Researcher: The target is a bacterial biotin/lipoyl-binding carrier protein: MARVQVKAELTGNLWKIVVEEGQPVGADETLMILESMKMEIPVNAPQAGRVTKIHVREGQTVQEGQLLAEVD

The starting binder is a nanobody: EVQLVESGGGLVQAGGSLRLSCAASGFDDSLILYGWYRQAPGKQRVVVASIFSSGTTNYPDSVKGRFTISRDNAKNTVYLQMNSLKPEDTAVYYCAKIGELEGRVTRHWGQGTQVTVSS

Where do they meet?

Modeller: All structures and binding changes here are computed by a model, not measured. Numbering is sequential along each chain, with no antibody scheme. The site lies mainly on the target's strands and adjoining loops. The binder's CDR1 and CDR3 loops meet target Lys16 and Val18, and CDR1 also reaches target Thr30. CDR2 covers target Thr30, Ile33, Glu40 and Pro42, while the framework rests against target Asp28. Each trial changes the parent, meaning the best binder so far.

Researcher: Would you expect Thr56His in CDR2 to destabilise the complex?

Modeller: No, predicted stability stays about the same, so the parent stands. Threonine grazes target Glu40, whereas histidine rests against target Pro42, a contact that brings no evident advantage.

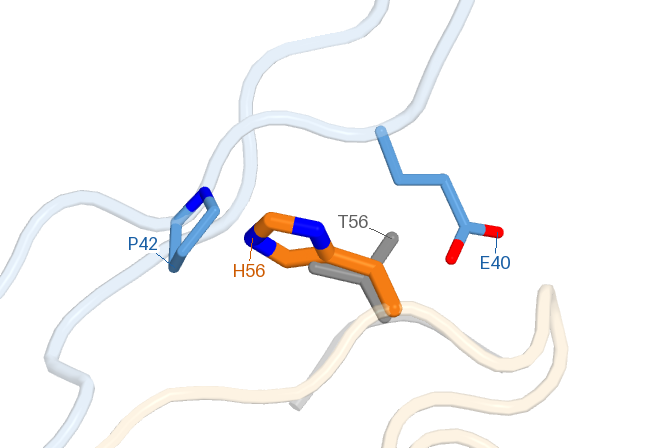
Thr56His near target Glu40 and Pro42, with the old side chain gray, the new one orange and target residues blue. Throughout, dashed lines are the polar contacts of just the one model drawn; the text counts only contacts that most of the models share.

Researcher: Leu33Pro in CDR1 would impair recognition of the target. True?

Modeller: True, predicted recognition is severely impaired, and leucine stays. It packs against target Thr30, while the proline variant has no reliable placement. Proline reaches less far and constrains the backbone, and either could be responsible.

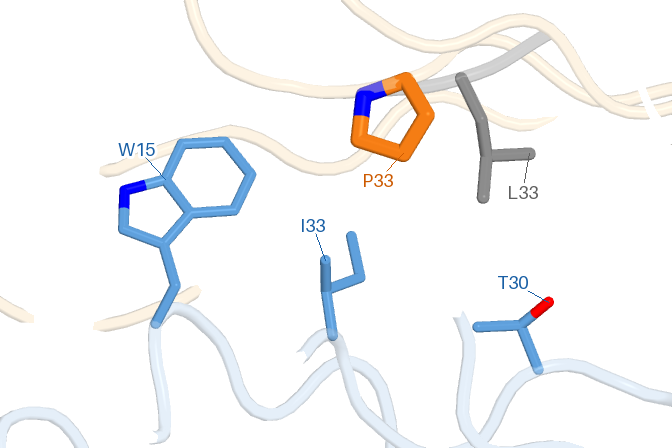
Leu33Pro with target Trp15, Thr30 and Ile33.

Researcher: Is binding enhanced by Arg107Ile in CDR3?

Modeller: No, predicted binding is greatly diminished, so arginine stays. It donates a hydrogen bond to the backbone of target Val18. Isoleucine's side chain cannot, which may be why the variant finds no convincing bound position.

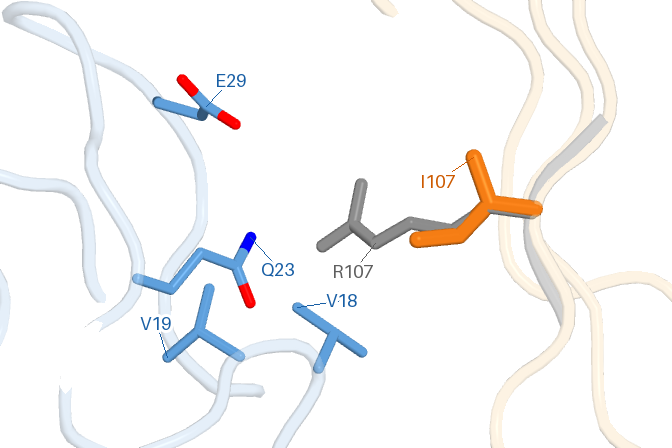
Arg107Ile laid onto the parent's pose, with target Val18, Val19, Gln23 and Glu29.

Researcher: Suppose someone swapped in Asn58Leu in CDR2. Would that be an upgrade?

Modeller: No, the prediction is more of a wash, and the parent stands. Asparagine brushes target Pro42 and Asn44. Leucine settles against that proline's nonpolar ring, a reasonable match that apparently adds little.

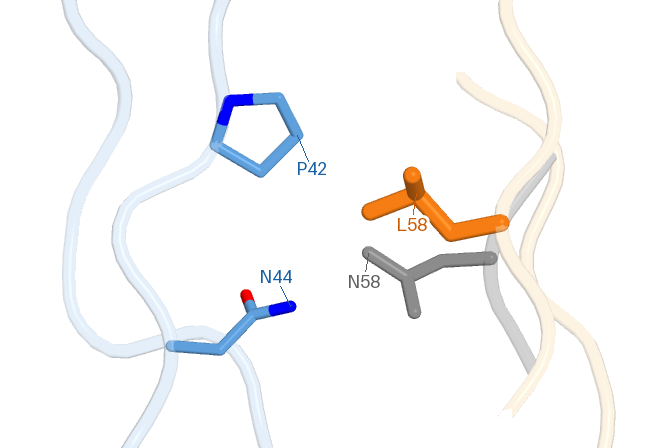
Asn58Leu with target Pro42 and Asn44.

Researcher: Would you expect Ile98Phe in CDR3 to destabilise the complex?

Modeller: Yes, the complex is predicted to be less stable, so isoleucine stays. It lies against target Val18, and with phenylalanine the binder's placement becomes uncertain. Both are hydrophobic, so the larger, rigid ring may simply fit less well.

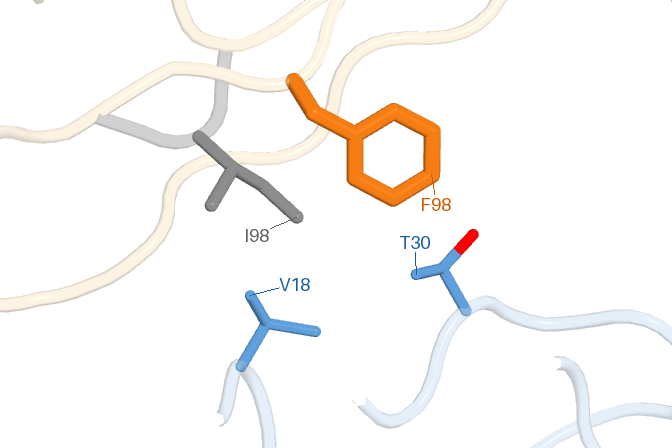
Ile98Phe with target Val18 and Thr30.

Researcher: True or false: Glu100Trp in CDR3 would impair recognition?

Modeller: True, modelled recognition suffers badly, and the change is dropped. Glutamate packs against target Lys16 and forms a salt bridge with it, despite the like charge of target Glu58 nearby. Tryptophan yields no trustworthy pose. Losing the bridge, or adding bulk, probably outweighs any relief from repulsion.

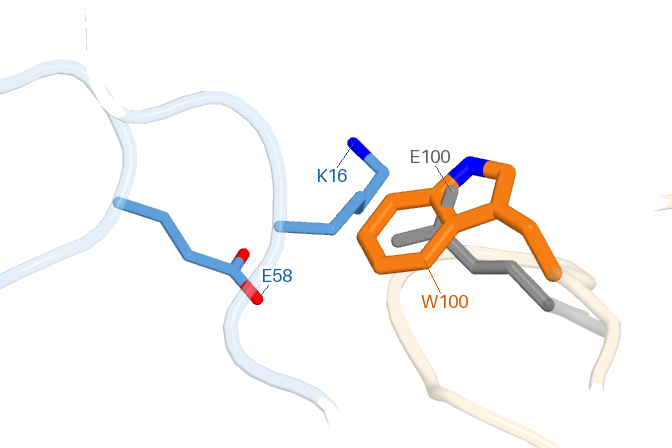
Glu100Trp with target Lys16 and Glu58.

Researcher: Does Ser53His in CDR2 enhance binding?

Modeller: No, predicted binding is essentially unaltered, and the parent stands. Serine only skims target Glu40. Histidine hydrogen-bonds to it and leans on target Trp15, so the contacts alone don't explain the lack of gain.

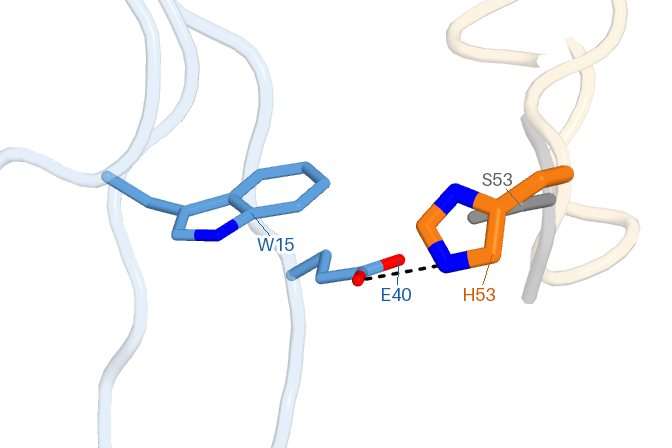
Ser53His with target Trp15 and Glu40.

Researcher: Would swapping in Arg107Trp in CDR3 be an upgrade?

Modeller: No, it is predicted to be a wash, so arginine stays. Tryptophan keeps the hydrogen bond to target Val18's backbone and packs against that residue, while binder Gln44 gains contact with target Ala48. Unlike isoleucine, tryptophan has a side-chain NH to donate, which may explain the tolerance.

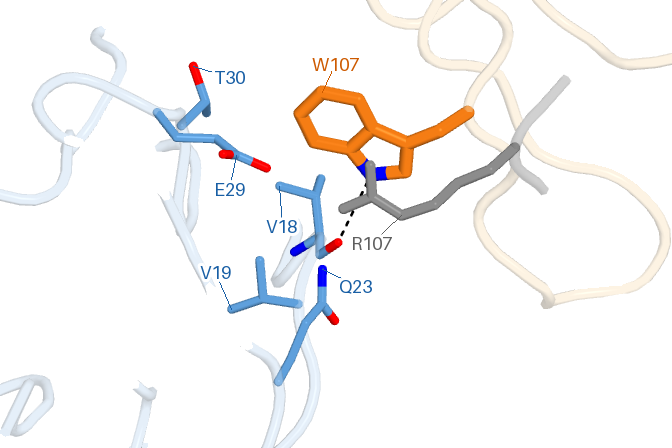
Arg107Trp with target Val18, Val19, Gln23, Glu29 and Thr30.

Researcher: Would you expect Ser53Arg in CDR2 to destabilise the complex?

Modeller: No, the complex is predicted to be stabilised, and this becomes the parent. Where serine hardly reaches target Glu40, arginine forms a salt bridge with it and lies against target Trp15. Histidine reaches both residues without benefit, suggesting that arginine's positive charge makes the difference.

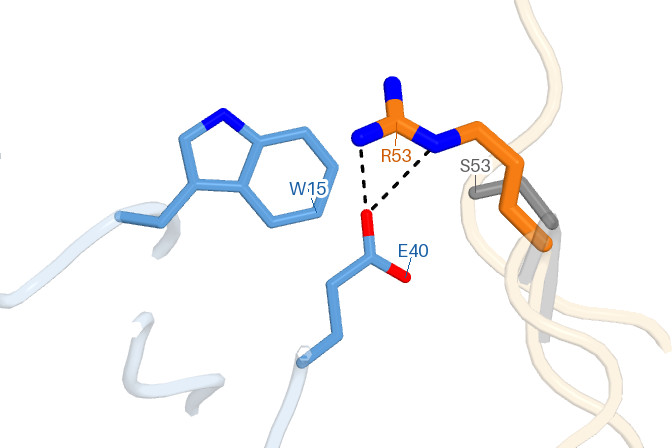
Ser53Arg with target Trp15 and Glu40.

Researcher: Phe52Tyr in CDR2 would impair recognition. True?

Modeller: Not true; predicted recognition improves greatly, making this the parent. Tyrosine keeps phenylalanine's packing against target Thr30, Ile33 and Pro42 and adds hydrogen bonds to target Thr30 and Asn44. Binder Thr56 also settles against target Pro42. The hydroxyl seems to satisfy polar groups bordering a patch the ring already fits.

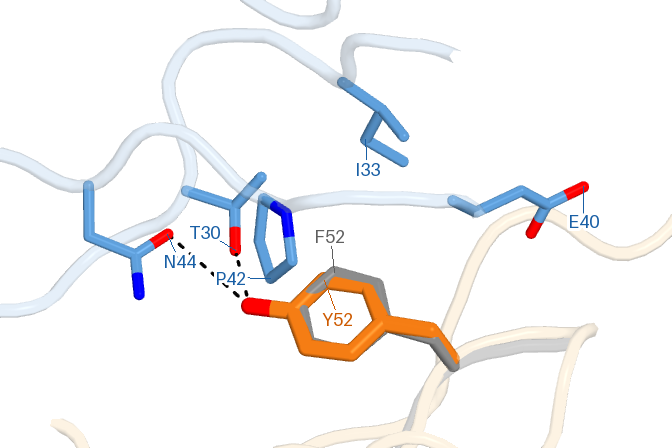
Phe52Tyr with target Thr30, Ile33, Pro42 and Asn44.

Researcher: Is binding enhanced by Arg107Phe in CDR3?

Modeller: No, computed binding is sharply diminished, and arginine stays. Phenylalanine loses the hydrogen bond to target Val18's backbone and makes no lasting contact, while binder Thr56 comes away from target Pro42. Taken with isoleucine and tryptophan, this suggests that position 107 needs a donor more than hydrophobic bulk.

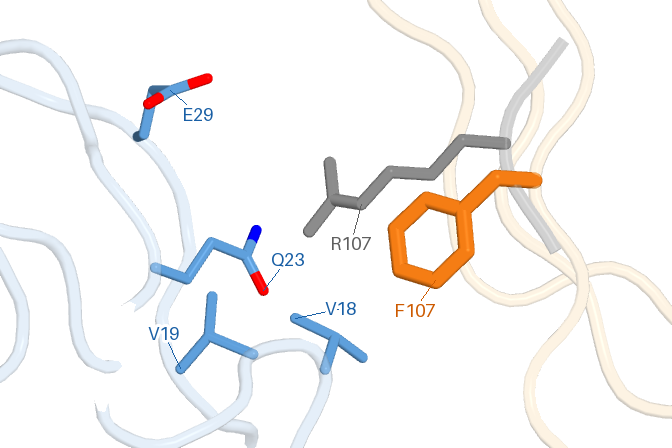
Arg107Phe with target Val18, Val19, Gln23 and Glu29.

Researcher: Suppose someone swapped in Tyr52Asn in CDR2. An upgrade?

Modeller: No, a large predicted downgrade, so tyrosine stays. Asparagine trades all of tyrosine's contacts for a hydrogen bond to target Glu40's backbone, and binder Ser54 stops packing against that glutamate. Binder Tyr37 gains a hydrogen bond to target Glu29, and binder Asn58 bonds to target Asp28 and Asn44, but these apparently cannot replace the ring.

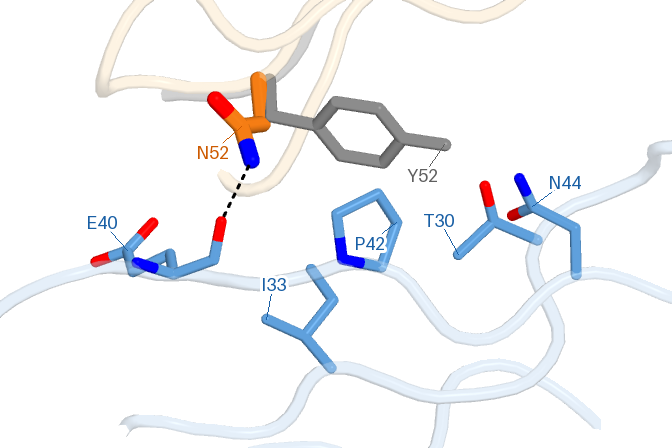
Tyr52Asn with target Thr30, Ile33, Glu40, Pro42 and Asn44.

Researcher: Would you expect Ser54Leu in CDR2 to destabilise the complex?

Modeller: No, modelled stability improves, and this becomes the parent. Like serine, leucine packs against target Glu40 and hydrogen-bonds to it through its own backbone. The differences lie nearby: binder Thr56 gains packing and both backbone and side-chain hydrogen bonds with that glutamate, while binder Arg53 loses its salt bridge to it. Leucine may help by reseating the loop.

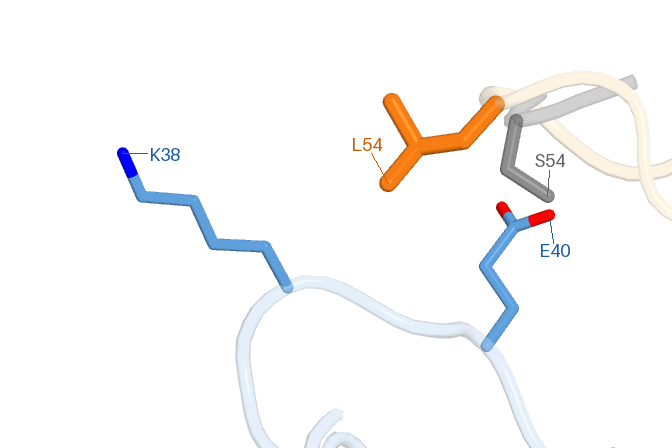
Ser54Leu with target Lys38 and Glu40.

Researcher: True or false: Tyr52Lys in CDR2 would impair recognition?

Modeller: True, predicted recognition is far poorer, and tyrosine stays. The variant cannot be placed with confidence. A flexible, charged chain is probably a poor substitute for a ring lying across target Thr30, Ile33 and Pro42.

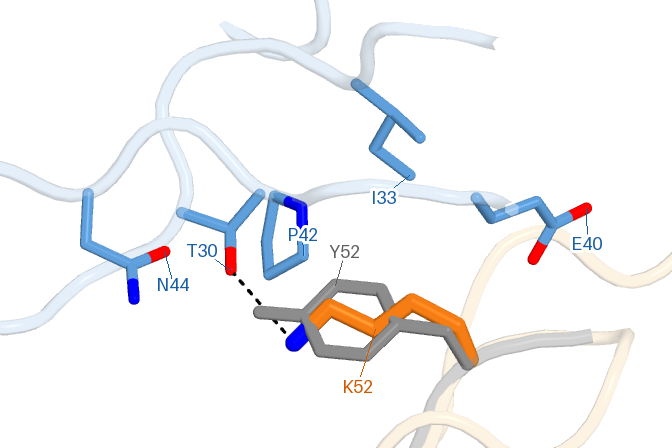
Tyr52Lys with target Thr30, Ile33, Pro42 and Asn44.

Researcher: Does Glu102Asp in CDR3 enhance binding?

Modeller: No, expected binding is essentially unaltered, and the parent stands. Neither residue touches the target consistently, so shortening the side chain while keeping its charge plausibly matters little.

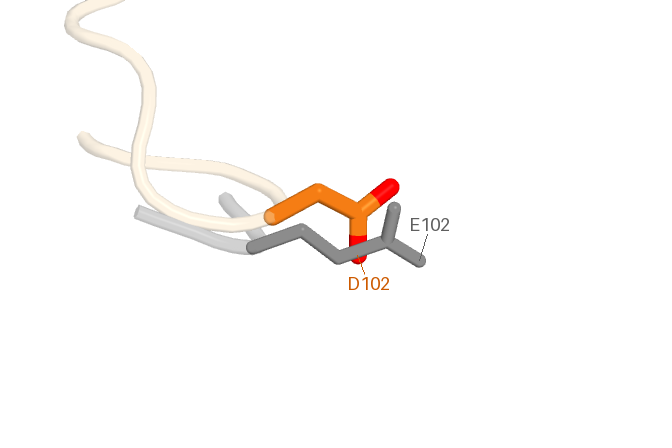
Glu102Asp, with no target residue close enough to draw.

Researcher: Would swapping in Tyr52Ser in CDR2 be an upgrade?

Modeller: No, a steep downgrade is predicted, so tyrosine stays. Serine touches and hydrogen-bonds to target Glu40 instead of tyrosine's partners. Binder Arg53 regains its salt bridge to that glutamate, but binder Tyr37 and Val47 lose their packing against target Glu29. Serine seems too small to cover the ring's patch.

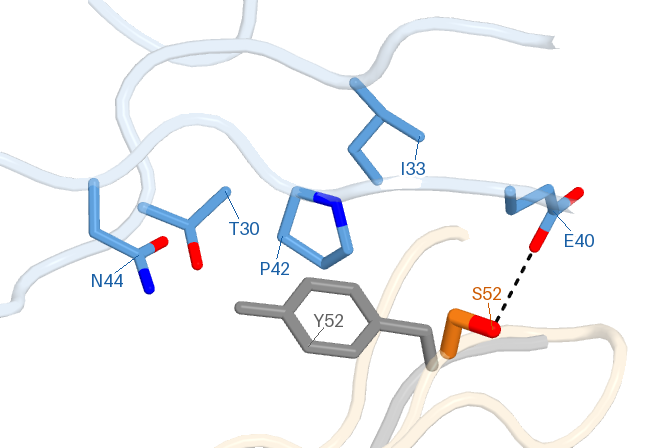
Tyr52Ser with target Thr30, Ile33, Glu40, Pro42 and Asn44.

Researcher: Would you expect Tyr52Arg in CDR2 to destabilise the complex?

Modeller: Yes, predicted stability falls sharply, and the change is dropped. Arginine still lies against target Ile33 and Pro42, but loses target Thr30 and Asn44. Binder Arg53 switches its salt bridge from target Glu35 to Glu40, and the backbones of binder Leu54 and Thr56 lose their hydrogen bonds to target Glu40. Partial packing appears insufficient here.

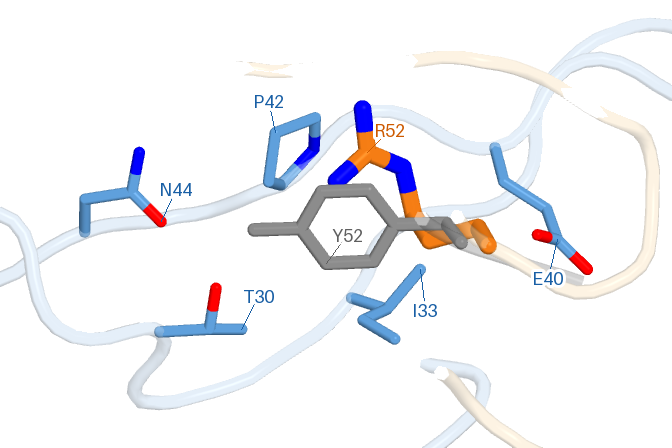
Tyr52Arg with target Thr30, Ile33, Glu40, Pro42 and Asn44.

Researcher: Gly55His in CDR2 would impair recognition. True?

Modeller: Not true; predicted recognition stays about steady, and the parent stands. Both residues merely graze target Glu40, so the added ring seems to find little to hold. Binder Val105 loses its packing against target Val18 without evident cost.

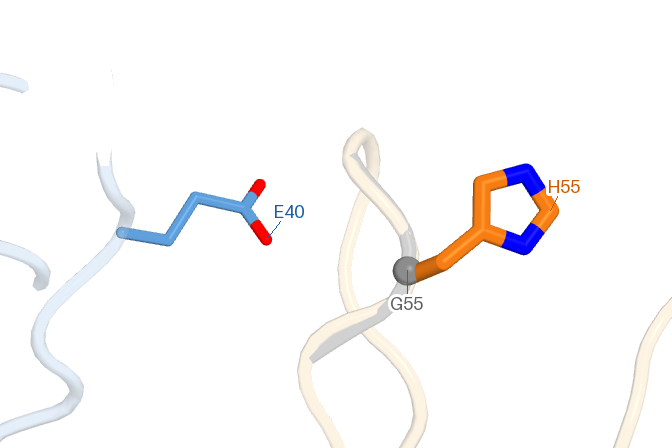
Gly55His with target Glu40.

Researcher: Is binding enhanced by Ser30Pro in CDR1?

Modeller: No, computed binding is much the same, so serine stays. Neither residue keeps contact with the target, though binder Leu33 stops packing against target Thr30. That tolerance hints that Leu33Pro disturbs more than this contact alone.

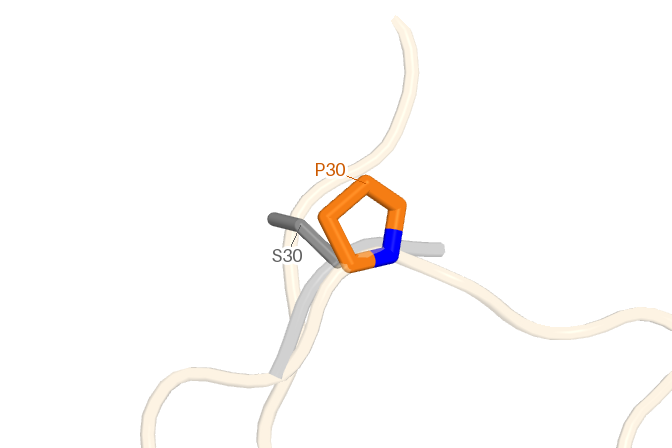
Ser30Pro, with no target residue close enough to draw.

Researcher: Which design is best overall?

Modeller: Phe52Tyr + Ser53Arg + Ser54Leu is predicted to bind far better than the start, with a confidently modelled interface. Its sequence is: EVQLVESGGGLVQAGGSLRLSCAASGFDDSLILYGWYRQAPGKQRVVVASIYRLGTTNYPDSVKGRFTISRDNAKNTVYLQMNSLKPEDTAVYYCAKIGELEGRVTRHWGQGTQVTVSS

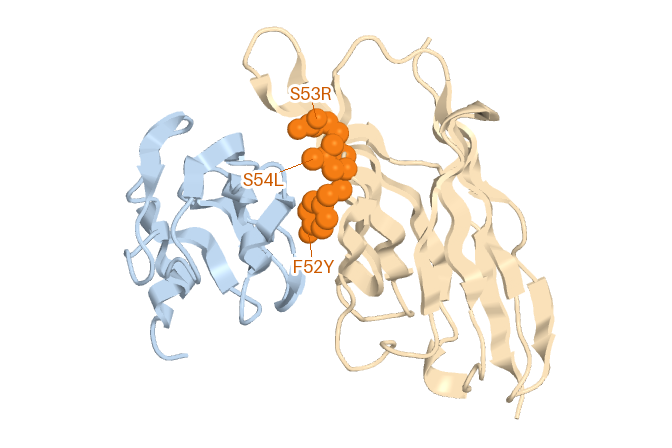
The final complex, with the target pale blue, the binder pale orange and side chains differing from the start as orange spheres.

Researcher: What does this target want from a binder?

Modeller: In CDR2, the predictions favor tyrosine at 52, with its ring over target Thr30, Ile33 and Pro42 and hydrogen bonds to target Thr30 and Asn44. They favor arginine at 53, against target Trp15 and within reach of target Glu35 or Glu40, and leucine at 54, with binder Thr56 helping the loop grip target Glu40.

In CDR3, they favor isoleucine over phenylalanine at 98 beside target Val18, glutamate at 100 for target Lys16, and a donor such as arginine or tryptophan at 107 for target Val18's backbone. Binder Ile32 and Leu33 in CDR1 and framework Tyr37 and Val47 supply further packing, while the changes tried at binder positions 30, 55, 56, 58 and 102 make little predicted difference.

The predictions argue against proline at binder position 33, small polar or positively charged residues at 52, tryptophan at 100, and side chains unable to donate a hydrogen bond at 107.